# Designing a minibinder for YigI

The target is the medium/long-chain acyl-CoA thioesterase YigI from Enterobacterales.

Target sequence: MSATLLTPEAALQLVGEIFVYHMPFNRALGLELERYEKEYAQLAFNNQPTLVGNWAQSILHGGAIASALDVAAGLVCVGSTLTRHDSITEEELRQRLSRMGTIDLRVDYLRPGRGQRFTASSTLLRAGNKVAVARVELHNEEQVYIASATATYMVG

Starting binder sequence: EAEEFLEYAEEGIDGDLSPEKAREIIIELAKMIREVSEESGVKIDLEEFRKKLDKMSPESLQIYFVILYAMLKRAMKKREERERAEQ

Predicted complex (target, then binder):
Amino acid sequence: MSATLLTPEAALQLVGEIFVYHMPFNRALGLELERYEKEYAQLAFNNQPTLVGNWAQSILHGGAIASALDVAAGLVCVGSTLTRHDSITEEELRQRLSRMGTIDLRVDYLRPGRGQRFTASSTLLRAGNKVAVARVELHNEEQVYIASATATYMVG
Amino acid sequence: EAEEFLEYAEEGIDGDLSPEKAREIIIELAKMIREVSEESGVKIDLEEFRKKLDKMSPESLQIYFVILYAMLKRAMKKREERERAEQ
């Protein structure tokens, strides 16, 4: 297939669609993509029984929190590589997605994951050719600061 | 039609496709992307494309399948938006 040139905006839209809506684990979390920009990504999801760790109080499982933060970090880290040039081909996109992966995720659980709807937001801290670093935060619908993370991601 | 094929392809994202079936779906996705897209720079040599797919690992086929599925979905949405705006 001849190269299809994607603008940075188109590449971000495709990656956001793939990560959030077409990866089974991320679909099971109920993630919704709210914003996806060059150095920022924002996901949201509703509380649901499968995500609860403390069933008596409907508090999010720590693993659900870490998973949402990981997806948000991956989006902003991978996205930084897609927006480095004026265009990218679909083959270059495929190659980058095949090589991406979490190297490290360190989560600080600050408050119980209580609430009905949660927002995971990520900001790019450093972007290299092969490795990127992001800061990620989780808040509930009342803006309670639930968790913070720093993630290191293989992007090249 | 393209909408019905997308539903069929979406079921394949959940992981039940053999490599042979995945290649068939990828080829159809590429054809539909060309037909739906107004971008004149998209060129598809189907014989060369088939040879490339025959050499891909199952893992690479899966990634490529998801990328092309997402590209078609986006192209169809943009065409629909243009058609509504022109009414």

All structures and binding effects here are computed, and only experiments could confirm them.

## 1. V66I/A70L

Binder V66 and A70, both on helix 4, rest against target I18. What happens when V66I/A70L enlarges them?

Predicted binding is stronger, and this becomes the working design. I66 reaches target H22 as well as I18, while L70 spans L14, E17 and I18. The extra hydrophobic surface probably outweighs losses elsewhere: binder S60 gives up its hydrogen bond to target R94, and I63 slips off R94 and S98.

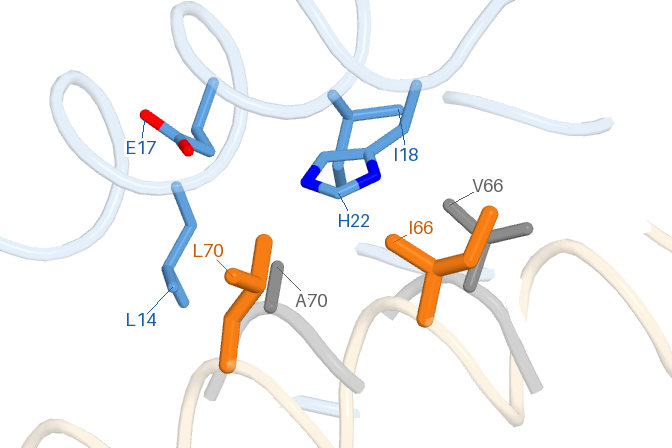
A70L and V66I beside target L14, E17, I18 and H22, with old side chains gray, new ones orange and target residues blue. Dashes in these pictures mark polar contacts in a single prediction; the description keeps to bonds found in a majority of the models.

## 2. I13L/S60N

Binder I13 lies against target H22, and S60 only grazes R94 and S98. How does I13L/S60N fare?

It outperforms the working design in silico and replaces it. L13 keeps the H22 contact, and N60 forms a hydrogen bond with target R94. Asparagine's longer reach is a plausible explanation, though the two edits are not separated.

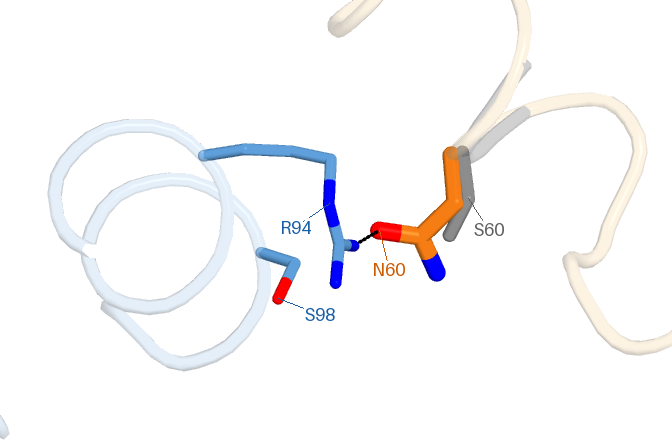
S60N near target R94 and S98.

## 3. N60H/L70R

Binder N60 hydrogen-bonds to target R94, while L70 covers L14, E17 and I18. What does N60H/L70R do?

Predicted binding is far weaker, and both edits are dropped. With no reliable placement of the binder, new contacts cannot be read. Arginine might in principle pair with target E17, but it also brings charge to a largely hydrophobic patch, and histidine may not reproduce asparagine's bond.

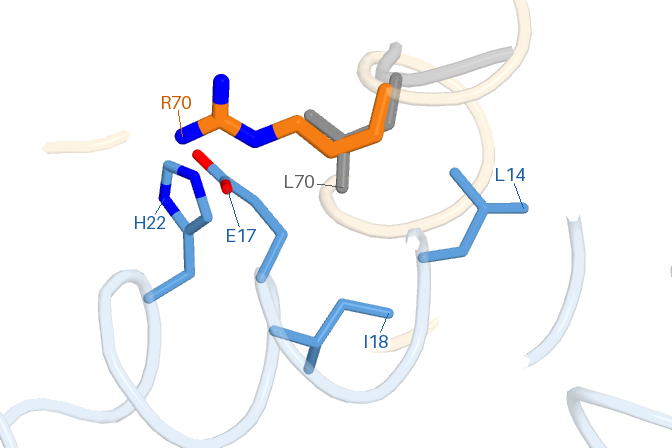
L70R, overlaid on the earlier design's pose, with target L14, E17, I18 and H22.

## 4. A30F/E39R/I63K

Binder A30 has no lasting target contact, E39 brushes target T4, and I63 sits against L97. Where does A30F/E39R/I63K lead?

The design underperforms badly in silico and is discarded, with no dependable pose. K63 is a suspect because it puts positive charge near target L97 and R94, though the bulky F30 could also disturb the binder's fold.

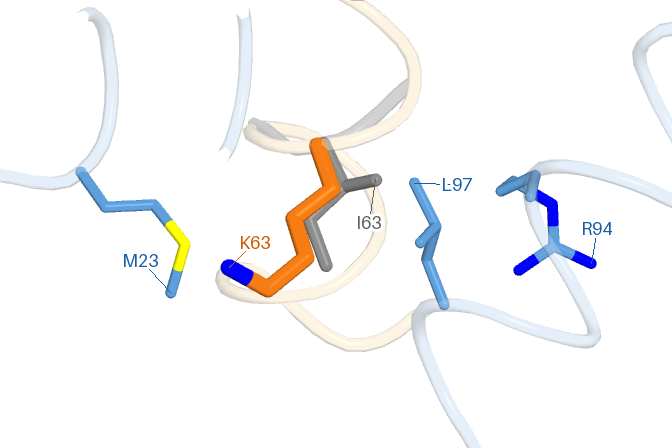
I63K, overlaid on the earlier design's pose, with target M23, R94 and L97.

## 5. L13P/D14M/I66Q

Binder L13 touches target H22, D14 forms a salt bridge with R27, and I66 meets I18 and H22. What follows from L13P/D14M/I66Q?

Predicted binding is much weaker, the pose is uncertain, and the working design stands. Any of the edits could contribute: proline tends to break helices, methionine cannot form a salt bridge, and glutamine makes a hydrophobic contact polar.

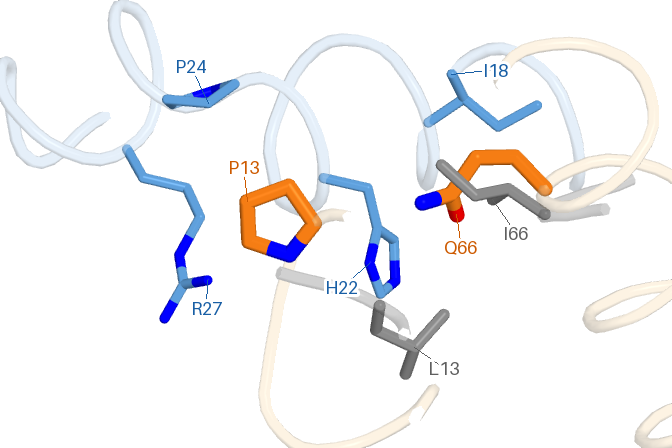
I66Q and L13P with target I18, H22, P24 and R27.

## 6. I63L/Y64M/M71I

Binder I63 contacts target L97, Y64 contacts R94, and M71 touches T4, L6 and E90. What comes of reshaping them with I63L/Y64M/M71I?

Stronger predicted binding makes this the working design. L63 adds target R94, M64 adds E90, and I71 trades E90 for L14, while binder L68 now meets E90. Better shape matching is the likely reason, since even charged target residues have carbon stems that nonpolar side chains can lie against.

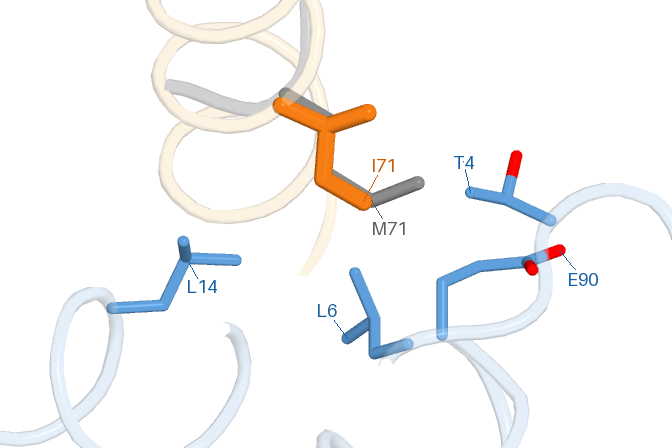
M71I among target T4, L6, L14 and E90.

## 7. I67L/I71E

Binder I67 nestles against target L93 and R94, and I71 against T4, L6 and L14. How does the interface respond to I67L/I71E?

This design falls far behind in silico, yields no trustworthy pose, and is set aside. Burying glutamate among target leucines is probably costly. I67L is chemically milder, but its own effect remains unknown.

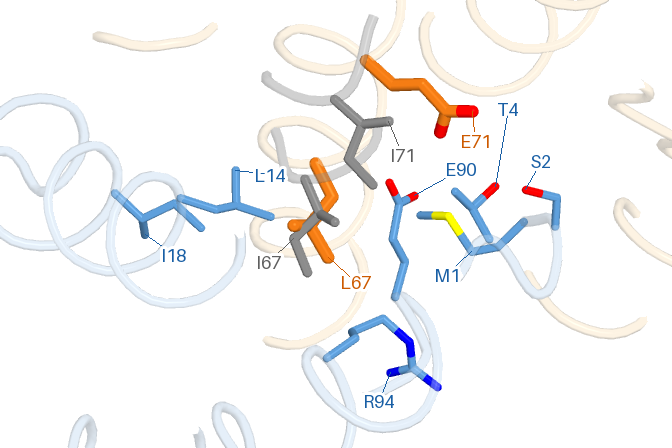
I67L and I71E with target M1, S2, T4, L14, I18, E90 and R94.

## 8. I71Y/R74S

Binder I71 contacts target T4, L6 and L14, while R74 leans on A10 and hydrogen-bonds to Q13. What is the effect of I71Y/R74S?

Predicted binding is far weaker, so neither edit stays. Y71 retains target T4 and L6 but loses L14, and S74 makes no stable contact. Serine seems too short to replace arginine, and the flat tyrosine ring may fit less well than isoleucine.

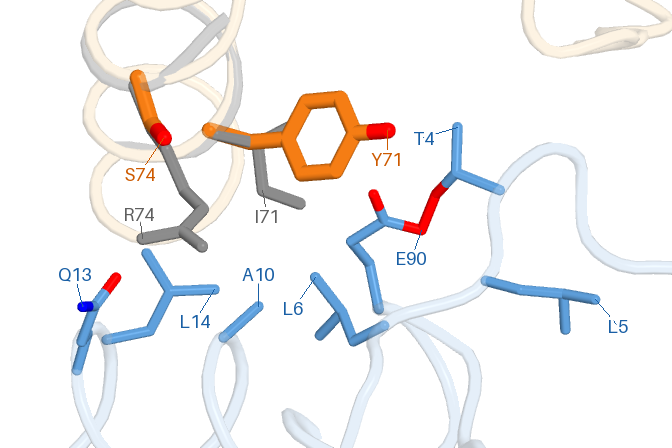
I71Y and R74S with target T4, L5, L6, A10, Q13, L14 and E90.

## 9. M56R/N60D

Binder M56, in a loop, and N60 both lie against target R94, with N60 also hydrogen-bonding to it. What happens when M56R/N60D introduces charges?

The design underperforms in silico and is not kept. Salt bridges do form, from R56 to target E91 and from D60 to R94. However, R56 sits near the equally positive R94, and binder M64 loses E90. Repulsion and lost packing may outweigh the new pairs.

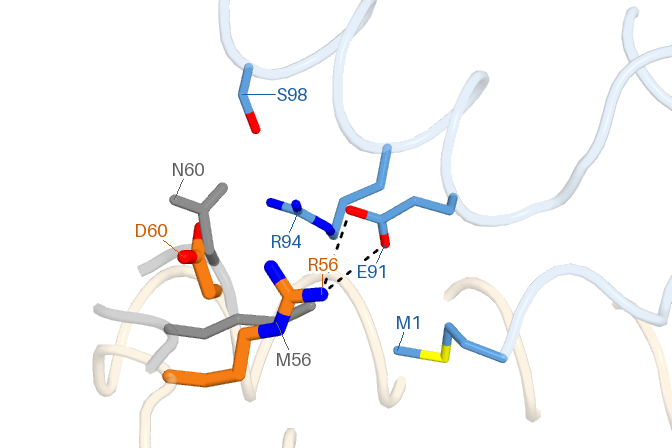
M56R and N60D with target M1, E91, R94 and S98.

## 10. L68M/L70I/I71Y

Binder L68 touches target E90, L70 covers E17, I18 and H22, and I71 meets T4, L6 and L14. How does L68M/L70I/I71Y compare?

Predicted binding is weaker, leaving the working design unchanged. M68 and Y71 both shift to target M1, and I70 exchanges I18 for L14. Elsewhere some contacts appear, but binder M64, I67 and R74 lose target E90, L93 and A10, respectively. Tyrosine again lacks isoleucine's L14 contact, suggesting a poorer fit at 71.

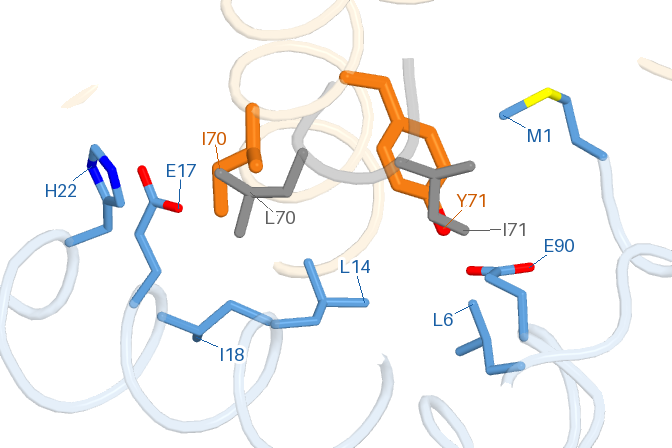
L70I and I71Y with target M1, L6, L14, E17, I18, H22 and E90.

## 11. L13I/E48G/L63T

Binder L13 and E48 only skim target H22 and M1, respectively, whereas L63 rests on R94 and L97. What does L13I/E48G/L63T bring?

It underperforms in silico and is dropped. I13 remains marginal, G48 has no steady contact, and T63 keeps target R94 but loses L97. Threonine may be too small and polar here, and glycine may also loosen helix 3.

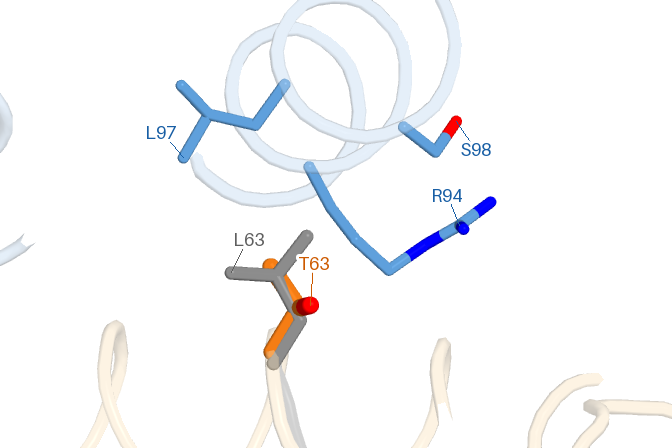
L63T beside target R94, L97 and S98.

## 12. L13K/F49L/N60A

Binder L13 grazes target H22, F49 lies on M1, and N60 hydrogen-bonds to R94. How does L13K/F49L/N60A turn out?

Much weaker predicted binding rules it out. K13 still only brushes target H22, L49 loses M1, and A60, unable to make a side-chain hydrogen bond, scarcely reaches R94. The losses at 49 and 60 probably add up.

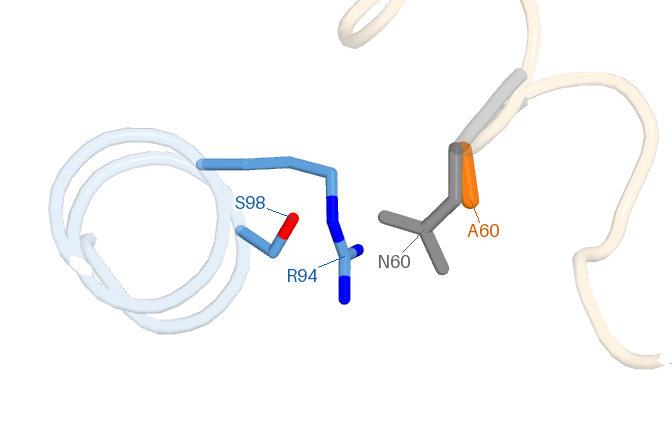
N60A near target R94 and S98.

## 13. L63I/M64Q/R74K

Binder L63 contacts target R94 and L97, M64 contacts E90 and R94, and R74 engages A10 and Q13. What results from L63I/M64Q/R74K?

Predicted binding is weaker, and the working design holds. I63 adds target S98, and Q64 hydrogen-bonds to E90 and R94. K74 keeps the Q13 bond but loses A10, while binder I71 loses T4 and L6. The new hydrogen bonds apparently do not repay the lost packing.

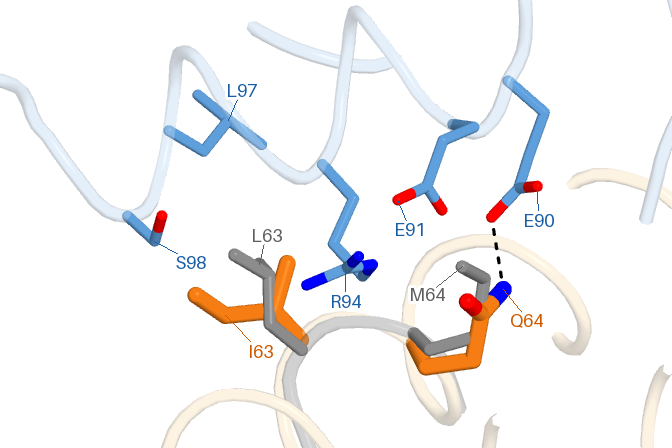
L63I and M64Q with target E90, E91, R94, L97 and S98.

## 14. F49Y/L63F

Binder F49 rests on target M1, and L63 on R94 and L97. What does F49Y/L63F change?

The design underperforms in silico and is not adopted. Y49 touches target S2 and hydrogen-bonds to E90. F63 keeps leucine's partners, but neighbouring binder I67 loses target L93, so the larger ring may be crowding the interface.

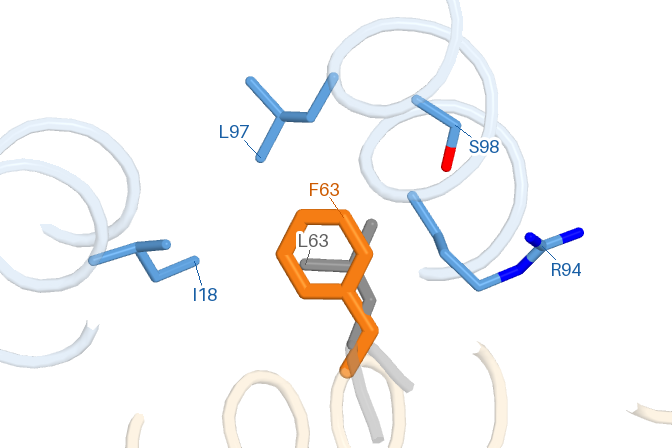
L63F with target I18, R94, L97 and S98.

## 15. E39R/F49Y/L68M

Binder E39 has no stable target contact, F49 touches target M1, and L68 touches E90. What is the verdict on E39R/F49Y/L68M?

It outperforms the working design in silico, and all three edits carry forward. Y49 lies against target E90 and hydrogen-bonds to it, M68 keeps E90, and binder M64 gains E91. R39 stays off the interface. Tyrosine's hydroxyl plausibly helps, which points to L63F as the liability in design 14. Each of these edits has also appeared in a losing design, so a combination's result cannot be assigned to every member.

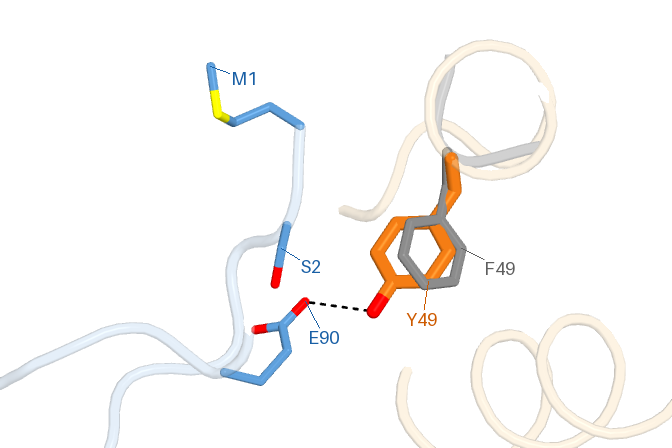
F49Y with target M1, S2 and E90.

## 16. I44L/M56L

In the binder's loops, I44 just grazes target A3, and M56 lies against R94. How does I44L/M56L perform?

Predicted binding is stronger, and both edits are kept. L44 now settles on target M1, while L56 preserves the R94 contact. Better packing at the target's N-terminus may explain the gain, although L56 could contribute too.

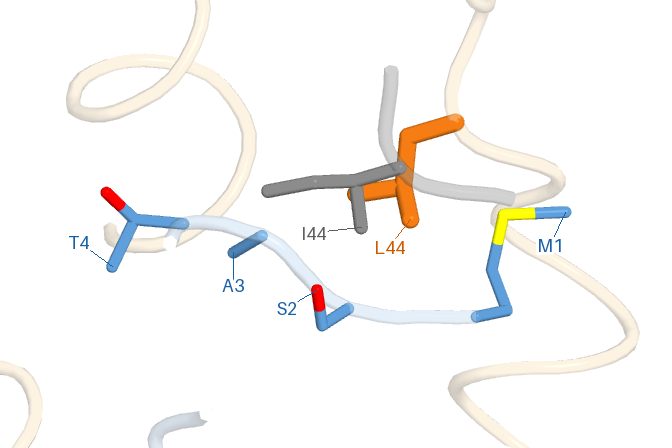
I44L beside target M1, S2, A3 and T4.

## What the predictions favor

Design 16 is the best overall. It far outperforms the starting binder in silico, and its interface is modelled with confidence.

Final binder sequence: EAEEFLEYAEEGLDGDLSPEKAREIIIELAKMIREVSERSGVKLDLEEYRKKLDKLSPENLQLMFIIMYLILKRAMKKREERERAEQ

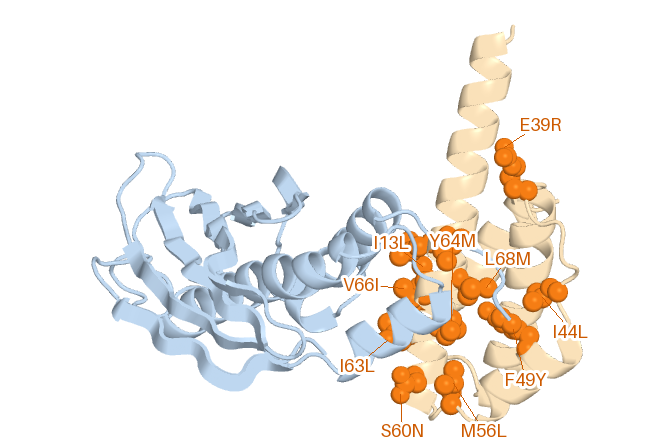
The whole final complex, with the target pale blue, the binder pale orange and side chains that differ from the start as orange spheres.

Binder helix 4 carries most of the interface. The predictions favor aliphatic side chains along it: L63 and I67 against target L93, R94 and L97, I66 and L70 around I18 and H22, and I71 against T4, L6 and L14. Methionines at binder 64 and 68 cover target E90. Outside this helix, binder leucines at 13, 44 and 56 meet target H22, M1 and R94, respectively.

The favored polar contacts are hydrogen bonds from side chains that also pack: binder Y49 to target E90, N60 to R94, and R74 to Q13.

Because every design combines edits, the cautions are inferences. The predictions argue against charged or polar residues at binder 63, 64, 66, 70 and 71, aromatic rings at 63 and 71, short side chains at 60 and 74, and positive charge beside target R94. They favor preserving close hydrophobic packing over trading it for extra salt bridges or hydrogen bonds.